Side-chain substitutions in a minibinder directed at the phosphocarrier protein HPr

The starting design is a 91-residue minibinder that rests its first helix and part of its sheet against HPr, a phosphocarrier protein from Pseudomonadota. All structures here are predicted, and every verdict on binding is computed from them rather than measured.

Target sequence: MIKKKLTITNQLGLHARASMKLHDLANRFESRVNIQTSTTCIDAKDILEIMSLAASKGSDITLTCDGPDEKSAINDISRLIENKFDEE

Starting binder sequence: NLLAERRRQEVKEDLVKLAVLIARQLLKRPVTEAEAHRRGVFREIEFPDEIIITLRFTPEGDNLEIEIVARVDKDGDPIQTIVRVRRLDNQ

Here is the predicted structure of the unmutated complex.
Amino acid sequence: MIKKKLTITNQLGLHARASMKLHDLANRFESRVNIQTSTTCIDAKDILEIMSLAASKGSDITLTCDGPDEKSAINDISRLIENKFDEE
Amino acid sequence: NLLAERRRQEVKEDLVKLAVLIARQLLKRPVTEAEAHRRGVFREIEFPDEIIITLRFTPEGDNLEIEIVARVDKDGDPIQTIVRVRRLDNQ
């Protein structure tokens, strides 16, 4: 299990298109993928849970990947988030 | 104008993708109480440049109707996609 703290930095945060990109990437991995805020923890493989998180710009999140490919998952998913979901 | 039409087509394609993902999710698990208990459950999701996506969940008999509405510009007609999912109520 690997955890990494990240900050949402793109202008629109986890809006619909960013949520779809996160969902698609997370589902390529066998590992569990969770995103946690101070109040909520969601399964990044569930599009409705991602959208319900509604994380805005400036939100601090903790990404957790746990499974056989956890190292690849944490690296690729954190890169997507750090690259502002390839939108900016 | 052609730029506006192209942008509307892009939004339509995104709405179709989103509807498919939601339908696939609801085939894997039932709708949660938070998602189902409020008739017309809304989530407003802003795209850049004044796009707002609204999700509405409406129970209809053995089905759940999921309406996805995008407003691309403030004066234009909304773009809408509707997905129907059969509720799994005893299995």

On the binder's first helix, Leu18, Leu21, Ile22 and Leu26 cover the target's Met20, Ile47, Leu48 and Met51. Around this nonpolar patch, binder Asp14 forms a salt bridge with target Arg17, while binder Gln25 and Arg29 engage target Asp46. The binder's first strand and the following loop reach toward the target's Leu12, His15 and Ala16. Each step is compared with the working design, the best found up to that point.

The first step, E35N, may render the binder less potent than the starting design. Glu35, in the binder's second helix, lies against target Leu48. Asparagine is shorter, uncharged and less suited to a helix, and any of these could matter, but the variant cannot be placed reliably on the target.

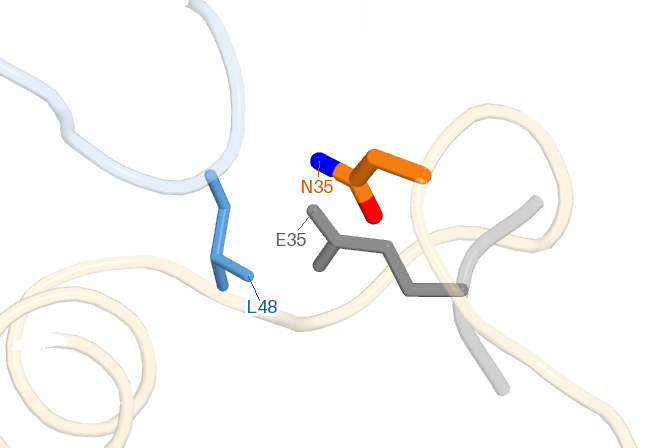
E35N beside target Leu48, with the old side chain in gray, the new one in orange and target residues in blue. Only one of the repeated predictions is pictured each time, with dashes for its possible hydrogen bonds; some don't hold up in repeat predictions, and the text doesn't count them.

The L18K+L26I+L55V variant is dropped, as it is predicted to bind far worse. Binder Leu18 contacts target Met20 and Met51, Leu26 contacts Leu48, and Leu55 contacts Met51. No dependable complex emerges. Burying a charged lysine among methionines is a plausible cost, though it cannot be separated from the other substitutions.

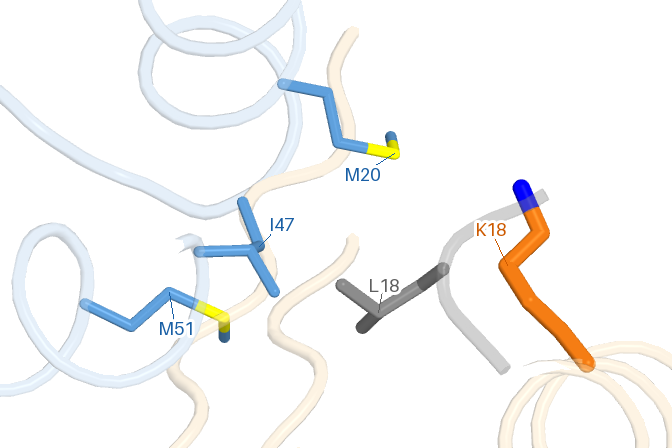
L18K with target Met20, Ile47 and Met51.

Against the working design, L26W+R43F+P48K likely loses on predicted binding. It puts a bulky ring where binder Leu26 meets target Leu48, removes the hydrogen bond from Arg43 to the backbone of target Met51, and replaces the proline beside target Leu12 and His15. The variant's placement is uncertain, so no single cause can be named.

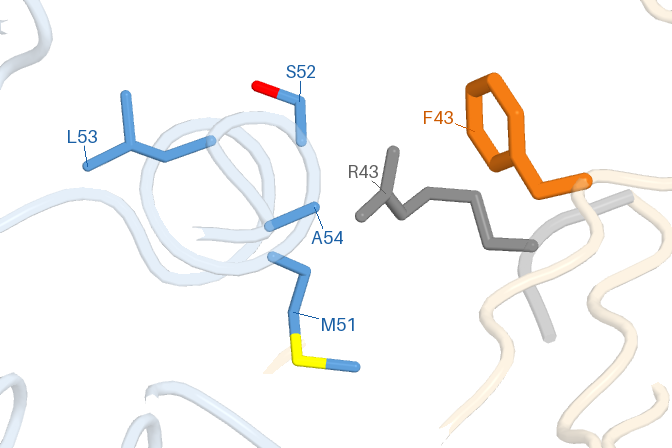
R43F with target Met51, Ser52, Leu53 and Ala54.

E35S is expected to leave the binder far less potent, again without a trustworthy model of the complex. Serine, like asparagine, shortens the side chain facing target Leu48 and removes its charge. Together the two results suggest that this arrangement depends on glutamate's reach, charge or helical preference.

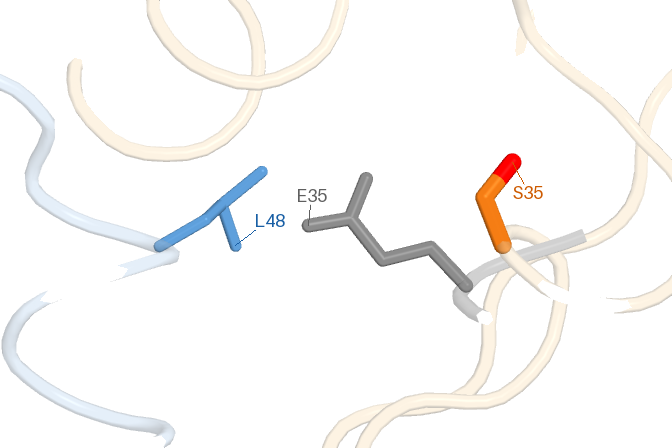
E35S beside target Leu48.

The E50K variant is kept, with better predicted binding, and becomes the working design. Neither glutamate nor lysine at this second-strand position makes lasting contact with the target, so the effect of the charge reversal is presumably indirect. The binder settles differently: its Lys17 now meets target Met20, Leu18 reaches Ile47, and Ile22 reaches Met51. In exchange, binder Arg29 loses its salt bridge to Asp46, and Ile45 leaves His15 and Ala16.

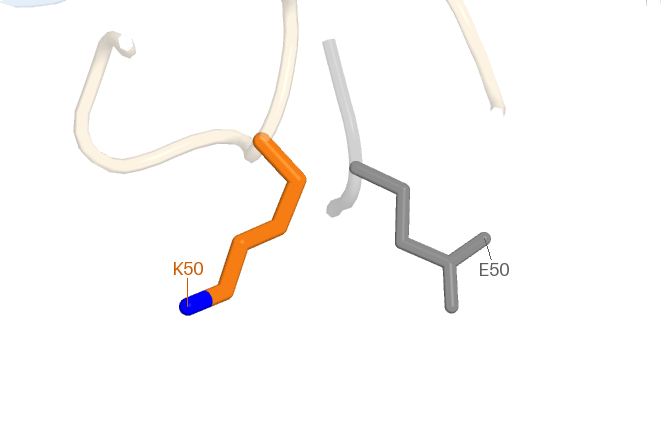
E50K, with no target residue near enough to be drawn.

Set against this new working design, P48N likely loses by a wide margin in predicted binding. The binder's Pro48 now nestles against target Leu14, Ala54, Ala55 and Ser56. Asparagine gives up both a nonpolar ring and a constraint on the loop, which may be why the variant finds no convincing position.

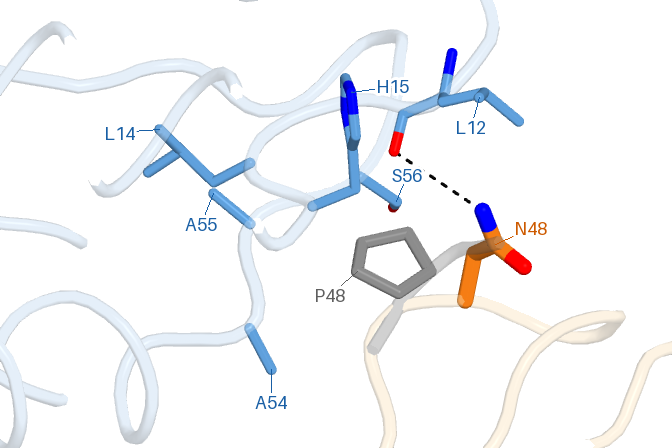
P48N with target Leu12, Leu14, His15, Ala54, Ala55 and Ser56.

D14Q+K17L+Q25F may make the binder much less potent. The binder can no longer form the salt bridge from Asp14 to target Arg17 or the side-chain hydrogen bond from Gln25 to target Asp46, and its contact with Met20 through Lys17 is altered. Losing polar anchors at both ends of the patch could explain the result, but the model is too uncertain to confirm it.

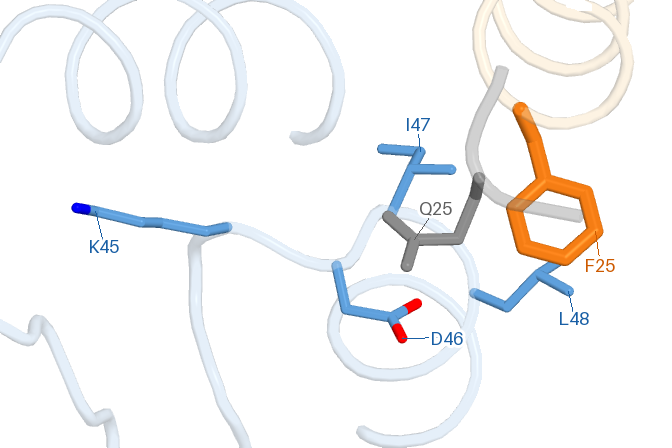
Q25F with target Lys45, Asp46, Ile47 and Leu48.

The I45V variant is set aside, its computed binding being far worse. Ile45, on the binder's first strand, leans on target Met51. Valine is only one carbon smaller, yet no reliable complex is obtained, which suggests that the extra reach matters while this contact is in use.

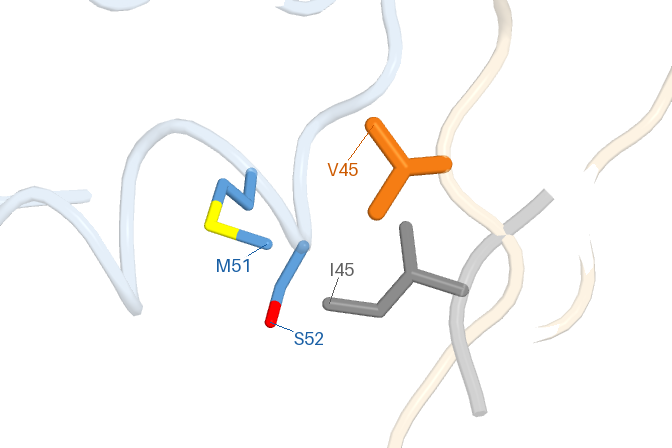
I45V with target Met51 and Ser52.

L55F likely falls behind the working design in predicted binding. Binder Leu55 only grazes target Leu48, whereas phenylalanine makes full contact with it. The contacts do not explain the loss, and an added nonpolar contact is evidently no guarantee of a gain.

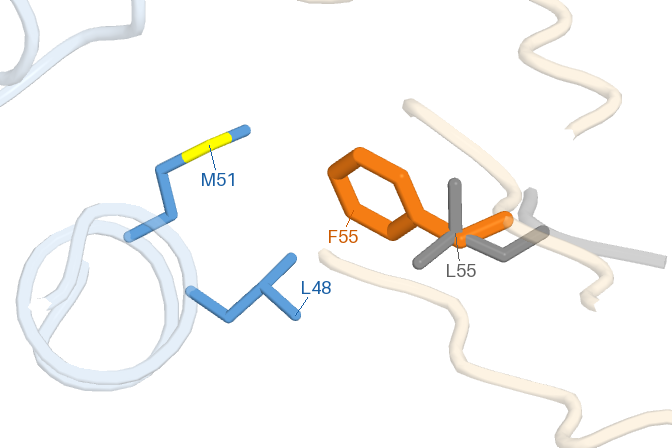
L55F with target Leu48 and Met51.

L18W+L26M+F47Y is predicted to render the binder far less potent. Binder Leu18 sits among target Met20, Ile47 and Met51, Leu26 against Leu48, and Phe47 against His15, Ala16 and Met51. Tryptophan may crowd the middle of the patch, but with no credible placement the effects of the substitutions cannot be told apart.

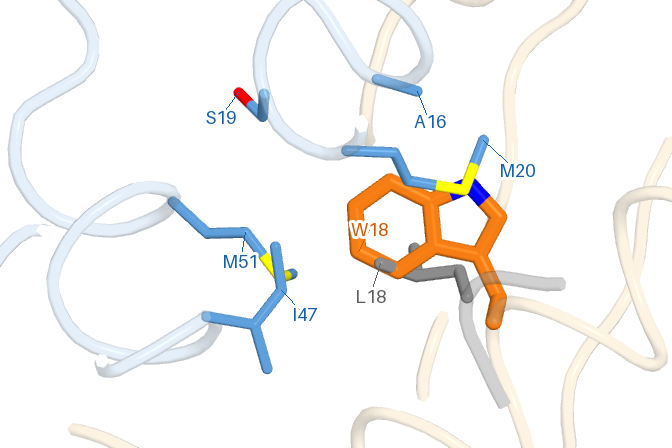
L18W with target Ala16, Ser19, Met20, Ile47 and Met51.

The D14Y+Q25E+E46S variant is discarded, with far worse predicted binding. Binder Tyr14 lies along target Ala16, Arg17 and Met20 and hydrogen-bonds to the Arg17 backbone, but the salt bridge is gone. Glu25 replaces a hydrogen bond to target Asp46 with a nearby, probably repulsive, negative charge. Ser46 gives up a faint contact with target Ala54, and binder Pro48 leaves Leu14 and Ala54. The charge changes are plausible causes, though neither is isolated here.

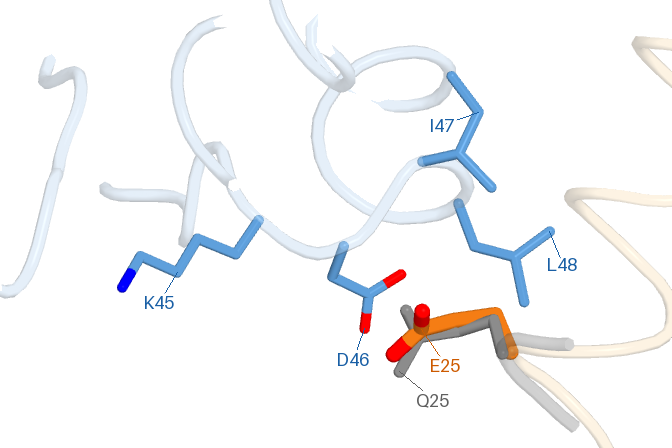
Q25E with target Lys45, Asp46, Ile47 and Leu48.

Against the working design, D14Y+R43I+D49S likely loses heavily in computed binding. The binder again lacks the acid that pairs with target Arg17. Also replaced are its Arg43, which brushes target Leu48 and Ser52, and its Asp49, which rests against Leu12 and His15. The prediction leaves the new contacts unresolved.

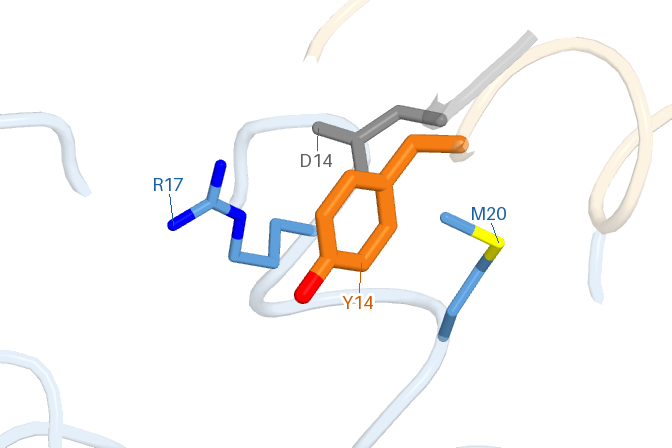
D14Y with target Arg17 and Met20.

L18F may lower the binder's potency relative to the working design. Phenylalanine keeps the leucine's contacts with target Met20, Ile47 and Met51 and adds Ala16, but binder Pro48 loses touch with target Leu14 and Ala54. One reading is that the larger ring fits only by disturbing the interface elsewhere.

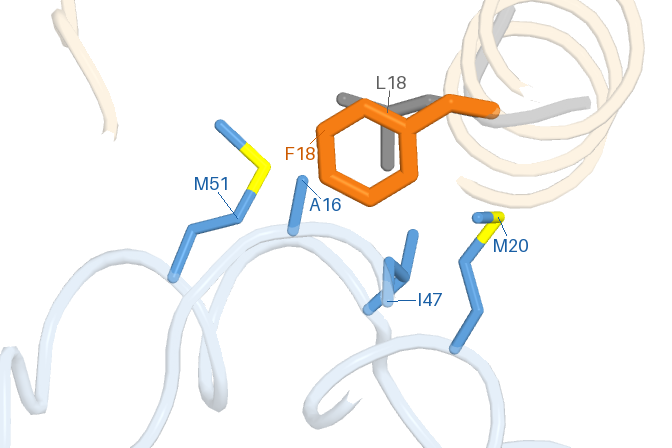
L18F with target Ala16, Met20, Ile47 and Met51.

The R6E+V41R+D49F variant is retained as the working design, since it is predicted to bind better. Binder positions 6 and 41 have no persistent target contact before or after, and Phe49 abandons the contacts Asp49 made with target Leu12 and His15. The binder reseats itself, bringing its Pro78 onto Leu12 and its fourth-strand Thr81 and Val83 onto Met51. Meanwhile binder Ile22 and Ile45 leave Met51, and Phe47 leaves His15. The gain may come from this new seating, but no one substitution can be credited.

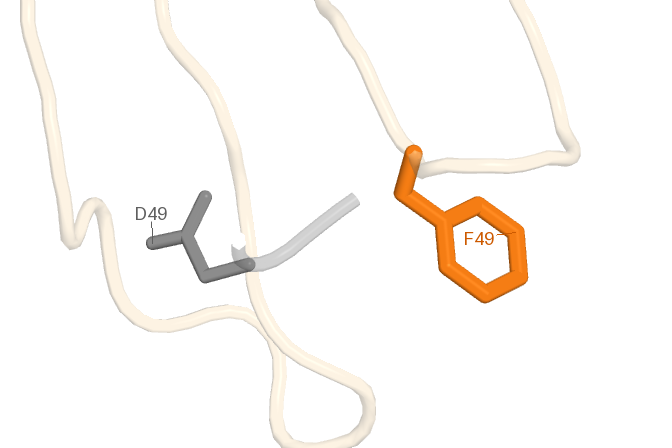
D49F, with no target residue within range of the view.

Compared with that design, E10D+D14N+L26M likely loses a great deal of predicted binding. It shortens binder Glu10, which skims target Arg17, neutralizes Asp14, which pairs with that arginine, and changes the leucine covering target Leu48. The complex is not modelled with confidence, although a weaker attraction to Arg17 would fit the result.

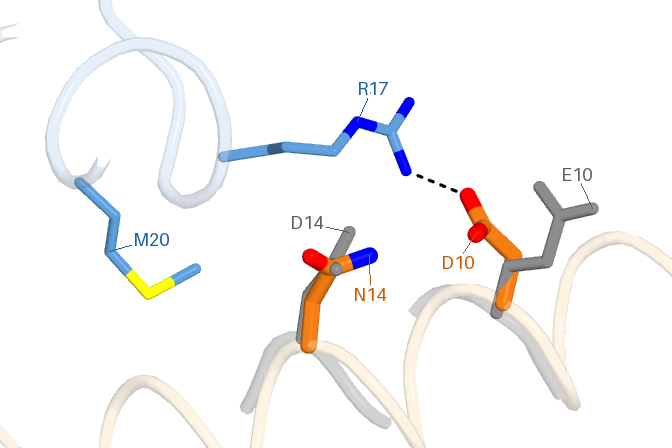
D14N and E10D with target Arg17 and Met20.

D14Q alone is expected to make the binder far less potent. Glutamine cannot form the salt bridge and only brushes target Arg17 and Met20. The binder moves, gaining contacts from Ile22 to Met51 and from Phe47 to Ala16 but losing those of Pro78, Thr81 and Val83. This step isolates position 14 and, in agreement with every other replacement there, suggests that the negative charge helps hold the binder in place.

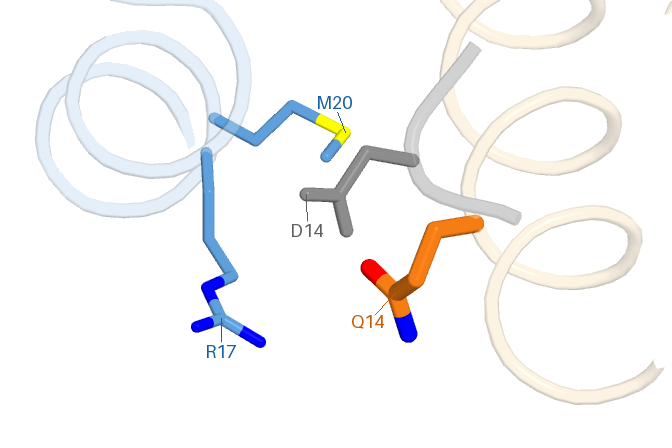
D14Q with target Arg17 and Met20.

The I22F+Q25S+V83F variant is dropped for much worse predicted binding. Binder Phe22 spreads across target Ile47, Leu48 and Met51, Phe83 touches Leu48 as well as Met51, and Thr81 gains Ala16. Ser25 still hydrogen-bonds to target Asp46 but lacks glutamine's close packing there and its bond to the Ile47 backbone. Binder Asp14, Lys17 and Pro78 lose their packing against Arg17, Met20 and Leu12, respectively. Central bulk may be prying the edges apart, though the shorter serine could also contribute.

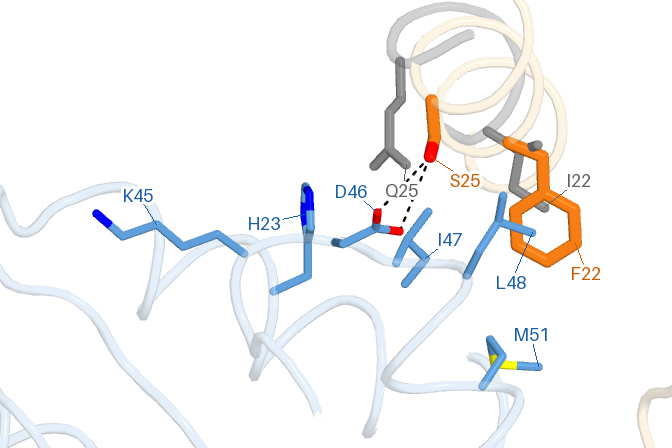
Q25S and I22F with target His23, Lys45, Asp46, Ile47, Leu48 and Met51.

Against the current working design, I45V likely ties in predicted binding and is not carried forward. Neither isoleucine nor valine at this binder position now holds a contact with the target. The same substitution was very costly when Ile45 touched Met51, so its effect appears to depend on how the binder sits.

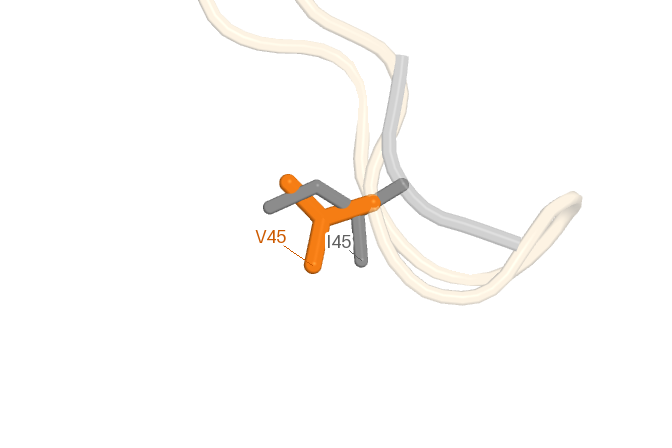
I45V, with no target residue close enough to appear.

R39H+F42L+N90S may render the binder more potent, and it becomes the working design. Binder positions 39 and 90 lie in loops and position 42 in the first strand, and none engages the target consistently before or after. The contacts offer no explanation for the predicted gain.

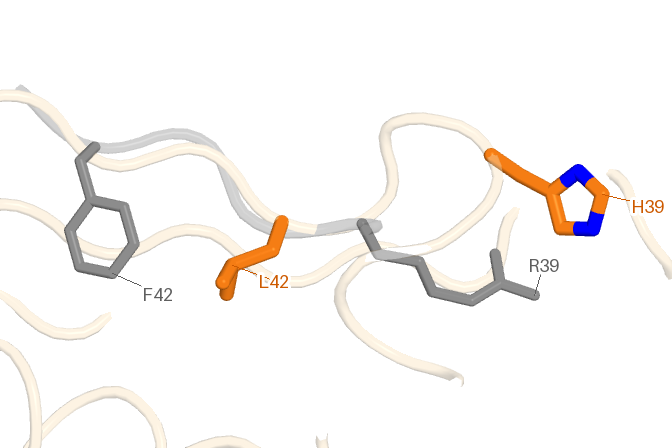
R39H and F42L, with no target residue nearby to draw.

This last variant is the best design overall. It carries R6E+R39H+V41R+F42L+D49F+E50K+N90S, has a confidently modelled interface, and is predicted to bind far better than the starting design. None of the substituted residues is itself among the final contacts.

Final binder sequence: NLLAEERRQEVKEDLVKLAVLIARQLLKRPVTEAEAHRHGRLREIEFPFKIIITLRFTPEGDNLEIEIVARVDKDGDPIQTIVRVRRLDSQ

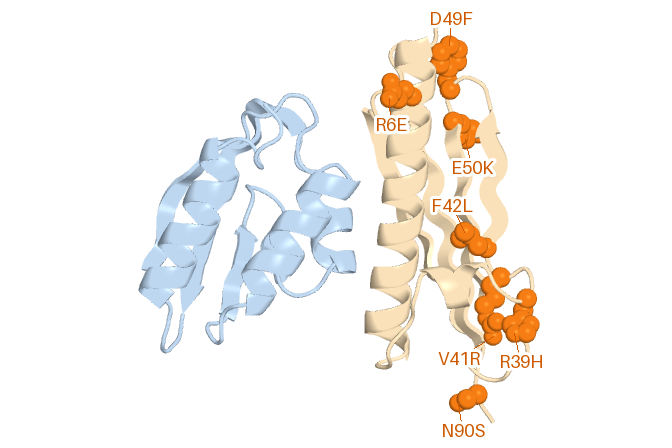
The final complex, with the target in pale blue, the binder in pale orange and side chains that differ from the start as orange spheres.

For this target, the predictions favor medium-sized, mostly aliphatic side chains over the patch formed by Met20, Ile47, Leu48 and Met51. Binder Leu18 and Leu21 cover Met20 and Ile47, with Leu21 also reaching His23 and Lys17 lying along Met20. Binder Ile22, Leu26 and Val85 surround Leu48, while Leu18, Thr81 and Val83 meet Met51. At the rim, binder Asp77 and Pro78 rest against target Leu12, and Pro78 also touches His15.

The predictions also favor a matched polar residue on each side of the patch: an aspartate at binder position 14 to pair with target Arg17, and a neutral glutamine at position 25, long enough to bond with both Asp46 and the Ile47 backbone. They disfavor removing the charge at position 14 and, on less direct evidence, placing an acid beside Asp46 or a lysine within the patch. Aromatic replacements over the patch fare poorly even when they add contacts. The computed gains come instead from substitutions that end up outside the interface and leave the contact residues of the first helix intact.